Biochemist: The site on this DUF4286 family protein mixes acidic and hydrophobic helix side chains with the backbone of a neighbouring loop and strand. How can a nanobody satisfy all of that at once?

The target sequence is: MIIYEVNLDIDRSIETEYASFMAHHIDEMLQFDGFESAEWFEREGEGNEKIACWTVHYHLRSMAELEHYFEHHAARMRSDGKNKFGDRFTANRRILRPINSGNKIDG

The starting nanobody is: QVQLQESGGGLVQAGGSLRLSCAASGYTLSDLVMGWYRQAPGKEREFVAAINTDGSTYYADSVKGRFTISRDNAKNTVYLQMNSLKPEDTAVYYCAARDAKRFVRPYWGQGTQVTVSS

Computed backbone of the complex, before any changes:
């Protein structure tokens, strides 16, 4: 199991529209093979009156499915947000691997 | 678990209309986020339309203004009204649903064929 983490900083002027887009975008991501679930968070202590700070964790079965996503789907999925919202948001991404998850964290 | 049954597909001439239905069982529709996807031969499955529990809707650019998604909670059914159909709308159309409380992989229907002749 791995986590694909997407960190978003979003101009609050588009927050409501972005939230509708993001809920749909997450659902579209979850149709790809190996994407099992997602969690959508606000990052505490990072936003302000002008910027909303959100994080999505996609839970994947394995790295192989994430690599397939990068190769076949990621460019389109990333362009959907960019085409709709331009420069009014930024995104950064990282991949998280569980440490000792078989013994400490069930699941 | 949720089971989804699509209906309403068929053959139609370009410019025509079809209405697809997706009946859900095993879950109350008001607890589901519902959507439609389609897959043409040799192409990837692509998003068409979705409807959230609060009634808000989202459409792919290629169908916006021509297709309308709606829901009837009393009948546990979601509809896709497809107007001004084009040959490029030819595909198998799939209904998808997930529990509104969690982002998880959707349940899928079996699909219904839509063929638009020129």
């Amino acid at each position: 199991m791995i986590i694909y983490e997407v960190n978003l900083d979003i101009d609050r002027s588009i927050e409501t529209e972005y939230a509708s887009f993001m809920a749909h975008h997450i659902d579209e991501m979850l149709q790809f093979d190996g994407f099992e679930s997602a969690e959508w968070f606000e990052r505490e202590g990072e936003g302000n009156e002008k910027i909303a700070c959100w994080t999505v964790h996609y839970h994947l079965r394995s790295m192989a499915e994430l690599e397939h996503y990068f190769e076949h789907h990621a460019a389109r999925m990333r362009s959907d947000g960019k085409n709709k919202f331009g420069d009014r948001f930024t995104a950064n991404r990282r991949i998280l691997r569980p440490i000792n998850s078989g013994n400490k964290i069930d699941g | 678990q949720v089971q989804l049954q699509e209906s309403g597909g068929g053959l139609v001439q370009a410019g025509g209309s079809l209405r697809l239905s997706c009946a859900a069982s095993g879950y109350t529709l008001s607890d589901l986020v519902m959507g439609w996807y389609r897959q043409a031969p040799g192409k990837e499955r692509e998003f068409v339309a979705a409807i959230n529990t609060d009634g808000s809707t989202y459409y792919a650019d290629s169908v916006k203004g021509r297709f309308t998604i709606s829901r009837d909670n009393a009948k546990n059914t979601v509809y896709l009204q497809m107007n001004s159909l084009k040959p490029e709308d030819t595909a198998v159309y799939y209904c998808a649903a997930r529990d509104a409380k969690r982002f998880v992989r959707p349940y899928w229907g079996q699909g219904t064929q839509v063929t638009v002749s020129s």

Structural biologist: We can compare variants with the reference, the best design so far. All structures and outcomes here are computed predictions, untested by experiment. Numbering is sequential along each chain, without an antibody scheme.

Biochemist: What does F103M do in the binder's CDR3?

Structural biologist: Phe103 nestles against target Ala23, Ile26, Asp27, Ala38 and Trp40, and shares a backbone hydrogen bond with Ala38. With methionine, predicted affinity decreases sharply. No reliable binding pose remains, suggesting that a flexible chain cannot stand in for the flat ring on this largely hydrophobic patch.

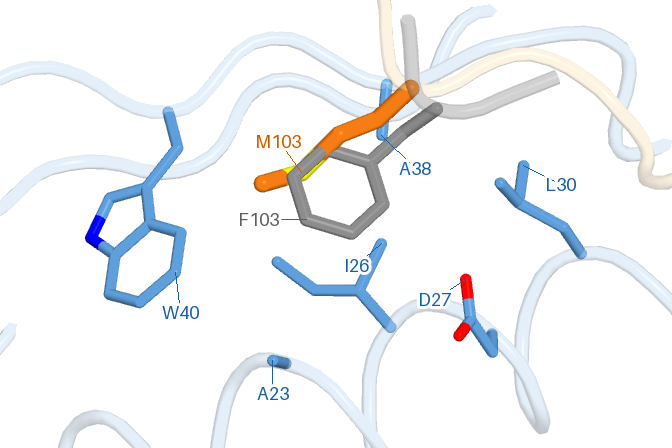
F103M, with the old side chain gray, the new one orange, and target Ala23, Ile26, Ala38 and Trp40 among the blue residues. Each close-up shows one of several predicted models, with close polar atoms joined by dashes; the text counts only contacts that most of the models share.

Biochemist: And Y58F+F103W?

Structural biologist: This also changes Tyr58 in CDR2, which lies against target Phe21 and His24. Predicted affinity decreases. Phe58 meets target Ser20 and His24, while Trp103 keeps the old ring's contacts and adds Leu30. The missing hydroxyl or the bulkier ring could be responsible.

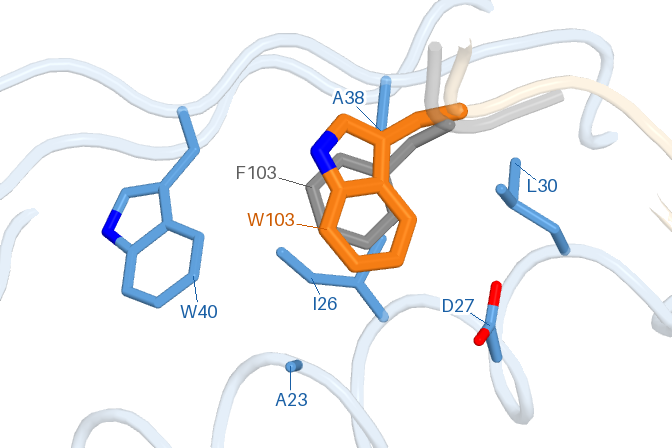
F103W among target Ala23, Ile26, Leu30, Ala38 and Trp40.

Biochemist: What about V33Q+R105I?

Structural biologist: Val33 in CDR1 only grazes target Asp27. Binder Arg105 hydrogen-bonds to the target backbone at Leu30, Phe32 and Phe35, and pairs main chains with Glu36. There is a large decrease in predicted affinity, and the placement becomes uncertain. Isoleucine's side chain cannot donate hydrogen bonds, a plausible cause, though Gln33 may contribute.

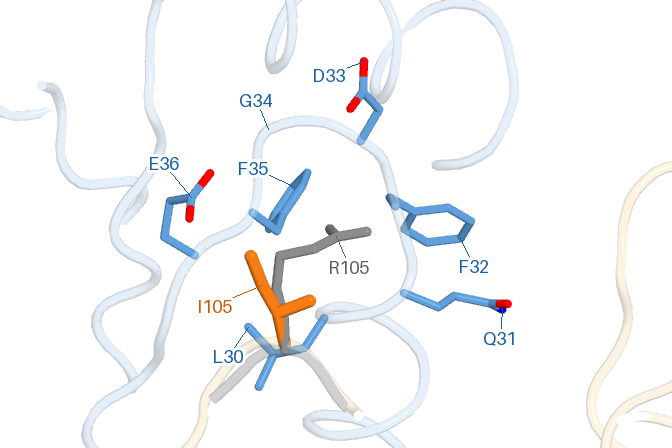
R105I, overlaid on the reference pose, near target Leu30, Phe32, Phe35 and Glu36.

Biochemist: How does V104P fare?

Structural biologist: Val104 in CDR3 lightly brushes target Leu30, Glu36 and Ser37. Predicted affinity decreases steeply, with no dependable pose. Proline removes a backbone NH and restricts the chain, which may keep its neighbours from pairing with the target strand.

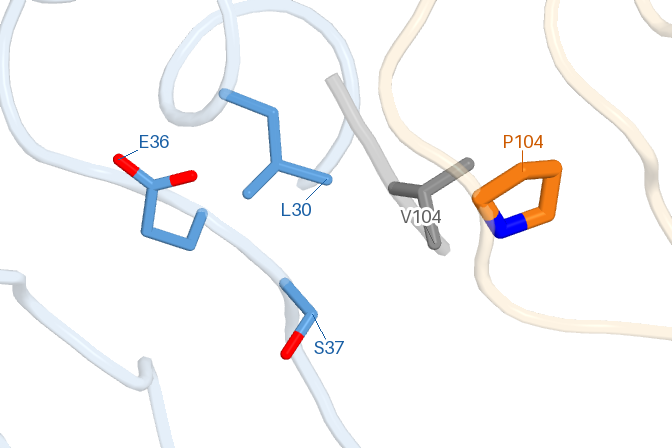
V104P, overlaid on the reference pose, beside target Leu30, Glu36 and Ser37.

Biochemist: What happens with R98G+R105L?

Structural biologist: Arg98 in CDR3 forms a salt bridge with target Asp27, while Arg105 holds the target's loop backbone. The pair greatly decreases predicted affinity, and no convincing complex emerges. Neither new side chain can supply those polar interactions, but their separate costs are unknown.

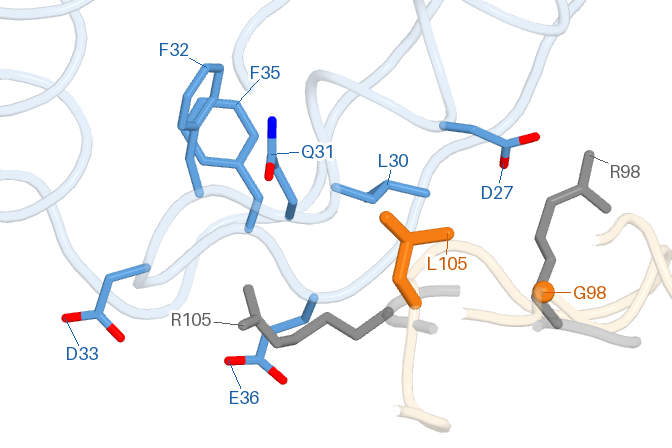
R98G+R105L, overlaid on the reference pose, with target Asp27, Leu30, Phe32 and Phe35.

Biochemist: And V104L?

Structural biologist: Valine, again, has only glancing contact with target Leu30, Glu36 and Ser37. Predicted affinity is essentially unchanged, so the starting design remains the reference. Leucine skims the same residues, and binder Arg45 gains a hydrogen bond to the backbone of target Gln31. Backbone shape probably matters more here than side-chain size.

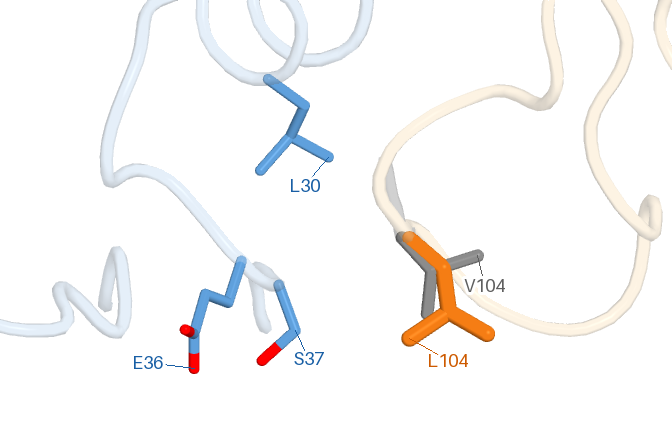
V104L beside target Leu30, Glu36 and Ser37.

Biochemist: What does D99P do?

Structural biologist: Asp99 in CDR3 has no persistent target contact. Predicted affinity increases, and this variant becomes the reference. Pro99 makes no lasting contact either. Binder Arg45 bonds to the target's Gln31 backbone, but it also does so in V104L, so contacts do not explain the gain. Proline may steady the loop, or losing a negative charge may help near an acidic surface.

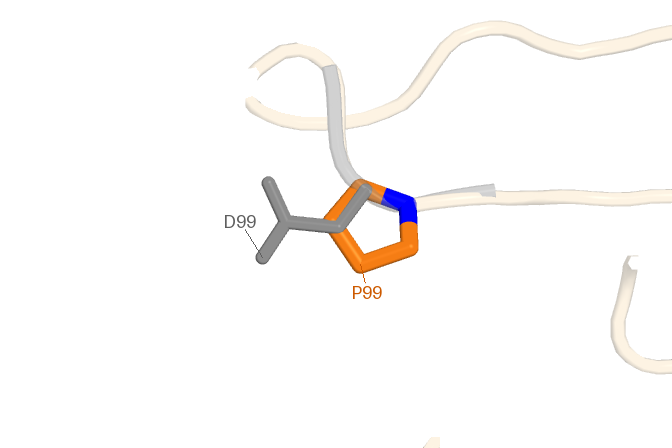
D99P, with no target residue close enough to draw.

Biochemist: With Pro99 carried forward, what about R105Y?

Structural biologist: Binder Arg105 now bonds to the target backbone at Leu30, Gln31, Phe32, Phe35 and Glu36. This single replacement decreases predicted affinity severely and leaves the pose unresolved. A guanidinium group can reach several carbonyls at once, which tyrosine's lone hydroxyl presumably cannot imitate.

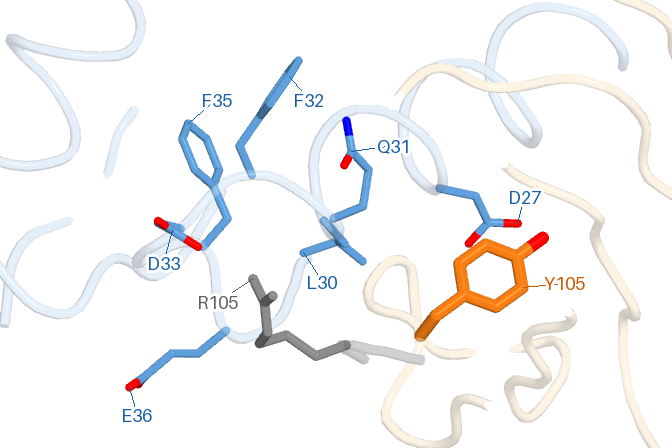
R105Y, overlaid on the reference pose, near target Leu30, Gln31, Phe32 and Phe35.

Biochemist: And Y58G?

Structural biologist: The binder's Tyr58 rests on target His24. Predicted affinity decreases by a wide margin. Glycine hardly reaches the histidine, and binder Arg45 loses its backbone partner. Binder Glu44 gains a salt bridge to target Arg76, while binder Lys64 approaches the like-charged target Lys84. Lost ring packing is the simplest explanation.

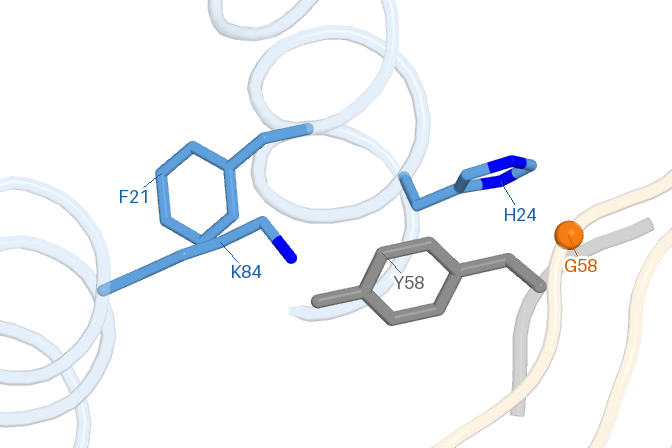
Y58G with target Phe21, His24 and Lys84.

Biochemist: How does R98K+F103W compare?

Structural biologist: Binder Arg98 pairs with target Asp27, and Phe103 covers the patch around target Ile26 and Trp40. The decrease in predicted affinity is large, with no trustworthy pose. Trp103 still docks in Y58F+F103W, which casts suspicion on lysine, although the backgrounds differ.

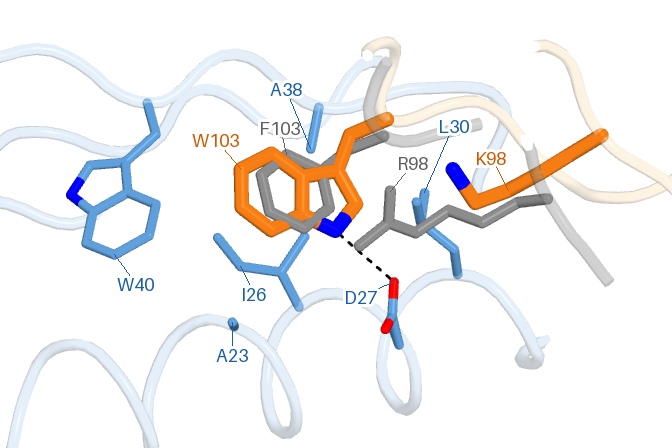
R98K+F103W with target Ile26, Asp27, Ala38 and Trp40.

Biochemist: And R98V+F103Y?

Structural biologist: The same salt bridge and hydrophobic patch are involved. Predicted affinity again decreases sharply, and the binder cannot be placed reliably. Valine has no charge to offer target Asp27, and tyrosine may push a hydroxyl into nonpolar surroundings. Either could account for it.

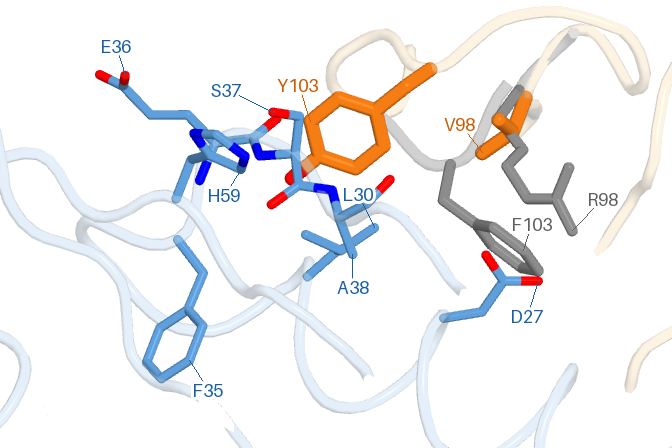
R98V+F103Y, overlaid on the reference pose, with target Asp27, Leu30, Glu36 and Ala38.

Biochemist: What about Y58D?

Structural biologist: Starting again from tyrosine against target His24, predicted affinity decreases heavily. Asp58 makes only faint contact there. As with glycine, binder Glu44 gains its salt bridge and Arg45 loses its backbone bond. Both variants point to the missing ring, and the new bridge apparently cannot compensate.

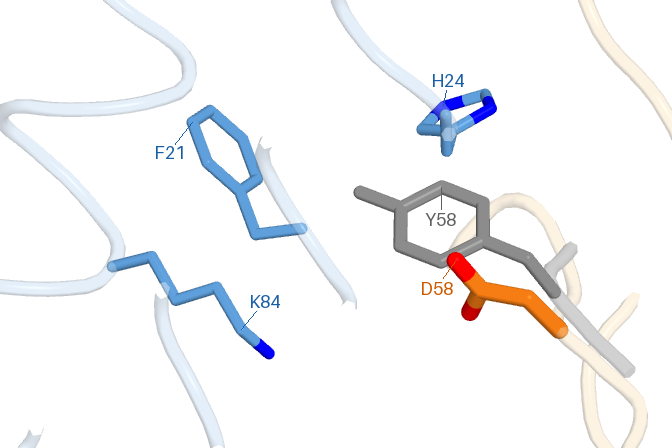
Y58D with target Phe21, His24 and Lys84.

Biochemist: What comes of F103L+R105W?

Structural biologist: Binder Phe103 sits between the target's helix and strand, and Arg105 engages its loop backbone. A large decrease in predicted affinity follows, without a well-defined complex. That fits the single replacements at both positions: leucine lacks the ring, and tryptophan lacks arginine's array of donors.

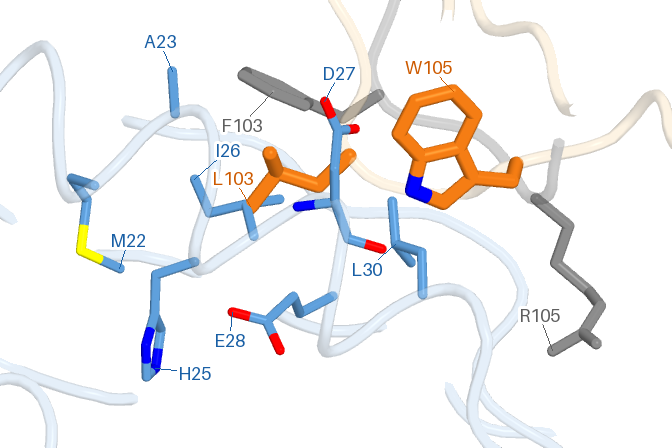
F103L+R105W, overlaid on the reference pose, near target Ala23, Ile26, Asp27 and Leu30.

Biochemist: And N52Y+P106Y?

Structural biologist: Asn52 in CDR2 has no consistent partner, and Pro106 in CDR3 just brushes target Leu30. Predicted affinity increases, making this the reference. Tyr52 lies against target Ala23 and His24 and hydrogen-bonds to Asp27, while Tyr106 covers target Asp27 and Gln31.

Elsewhere, binder Tyr37 gains a hydrogen bond to target Glu28, and Tyr58 gains one to the backbone of target Ser20. Binder Arg45 and Arg105 release the target's Gln31 backbone, and binder Glu44 leaves target His73. Broader coverage of the helix probably outweighs those losses, though neither tyrosine can be credited alone.

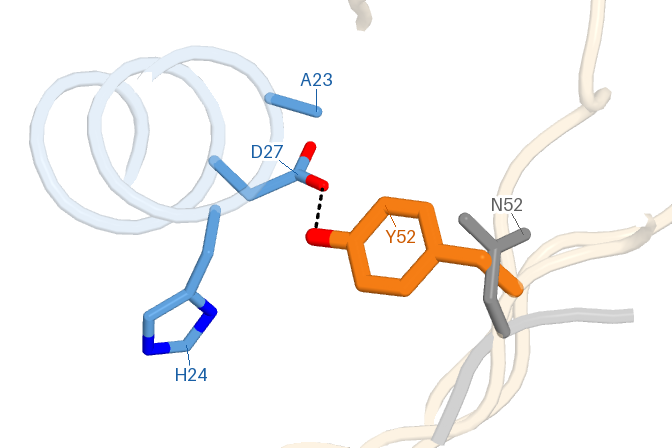
N52Y with target Ala23, His24 and Asp27.

Biochemist: Keeping those replacements as the background, what does R98K+Y106F do?

Structural biologist: Both old residues touch target Asp27, and Tyr106 also touches Gln31. Predicted affinity decreases greatly. Yet lysine keeps the salt bridge, and phenylalanine keeps the packing. Binder Tyr37 loses its hydrogen bond and Tyr52 and Tyr58 lose some packing, while other contacts form, so the size of the drop is poorly explained. Arginine's broad, flat charged group may matter, but this pair cannot establish that.

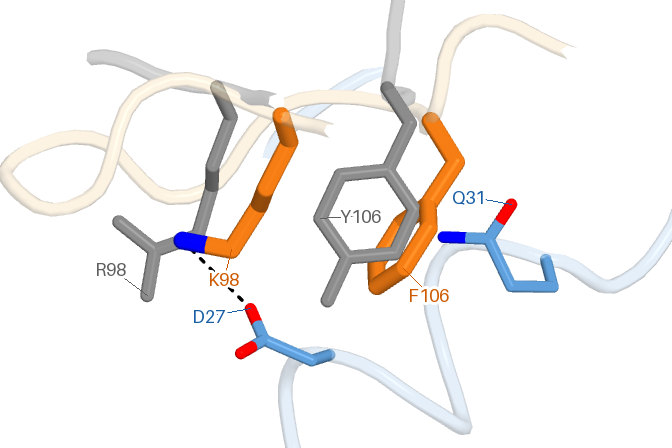
R98K+Y106F with target Asp27 and Gln31.

Biochemist: How about Y106W?

Structural biologist: Tyrosine here spans target Asp27 and Gln31. Predicted affinity holds about level, and the reference keeps Tyr106. Tryptophan retains the packing against Asp27 alone, suggesting that another large ring can serve and that the hydroxyl is dispensable.

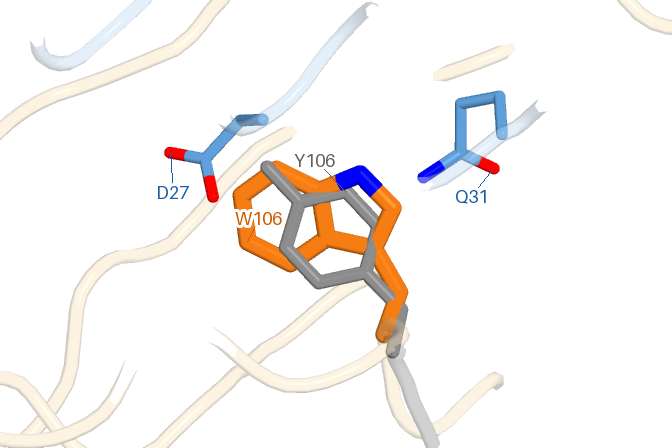
Y106W with target Asp27 and Gln31.

Biochemist: And V104P+R105Y?

Structural biologist: Binder Val104 skims target Leu30, Glu36 and Ser37, while Arg105 bonds to the target backbone at Leu30, Phe32 and Phe35. Predicted affinity decreases drastically, and no credible pose survives. Each replacement is damaging alone, and the added tyrosines apparently cannot rescue the pair.

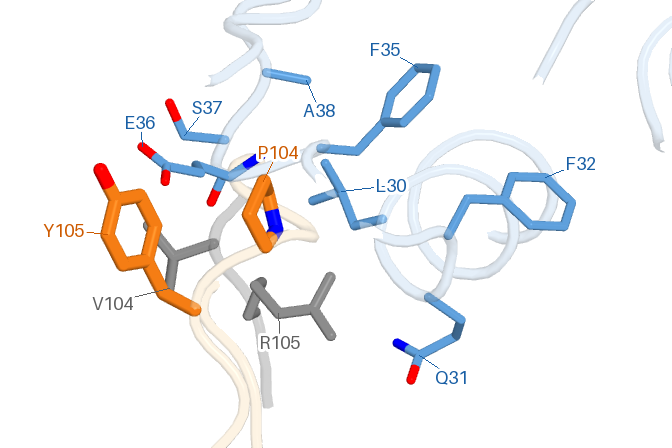
V104P+R105Y, overlaid on the reference pose, with target Leu30, Phe32, Phe35 and Glu36.

Biochemist: What does Y106T do?

Structural biologist: It replaces the ring lying over target Asp27 and Gln31, and predicted affinity decreases. Threonine scarcely reaches Gln31, and binder Tyr37 loses its bond to target Glu28, although Tyr58 gains one to the backbone of target Phe21. The short side chain probably covers too little of the helix.

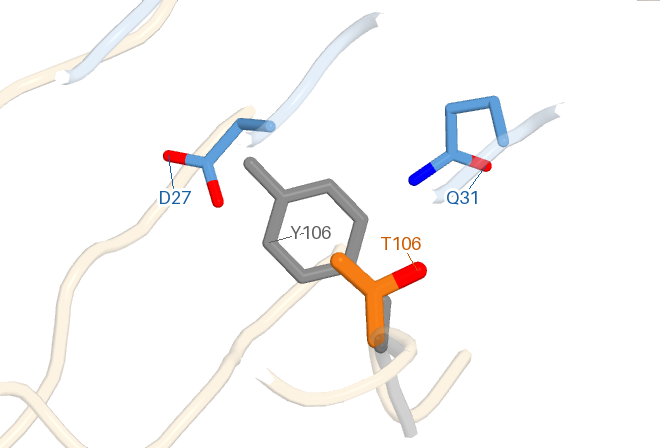
Y106T with target Asp27 and Gln31.

Biochemist: Which design is best overall?

Structural biologist: The one carrying N52Y+D99P+P106Y. Its predicted affinity increases greatly over the start, and its interface is modelled with confidence.

Its sequence is: QVQLQESGGGLVQAGGSLRLSCAASGYTLSDLVMGWYRQAPGKEREFVAAIYTDGSTYYADSVKGRFTISRDNAKNTVYLQMNSLKPEDTAVYYCAARPAKRFVRYYWGQGTQVTVSS

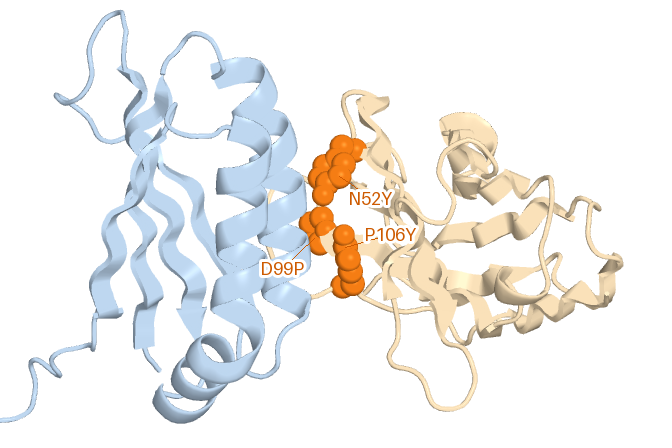
The whole final complex, with the target pale blue, the binder pale orange and the side chains that differ from the start as orange spheres.

Biochemist: So what does this target want from a binder?

Structural biologist: The predictions favor a CDR3 with Phe103 on the hydrophobic patch, its backbone paired with the target strand, and Arg105 donating hydrogen bonds to the target backbone. They also favor keeping Arg98 opposite target Asp27, though it is never replaced alone. Along the helix, they favor aromatic binder residues: Tyr58 on target His24, Tyr52 together with tyrosine or tryptophan at 106, and supporting contacts from framework Tyr37 and Phe47. Proline suits position 99 without needing a target contact.

They argue against proline at 104, small side chains at 58 or 106, and giving up Phe103 or either of those arginines, even for residues that look chemically similar.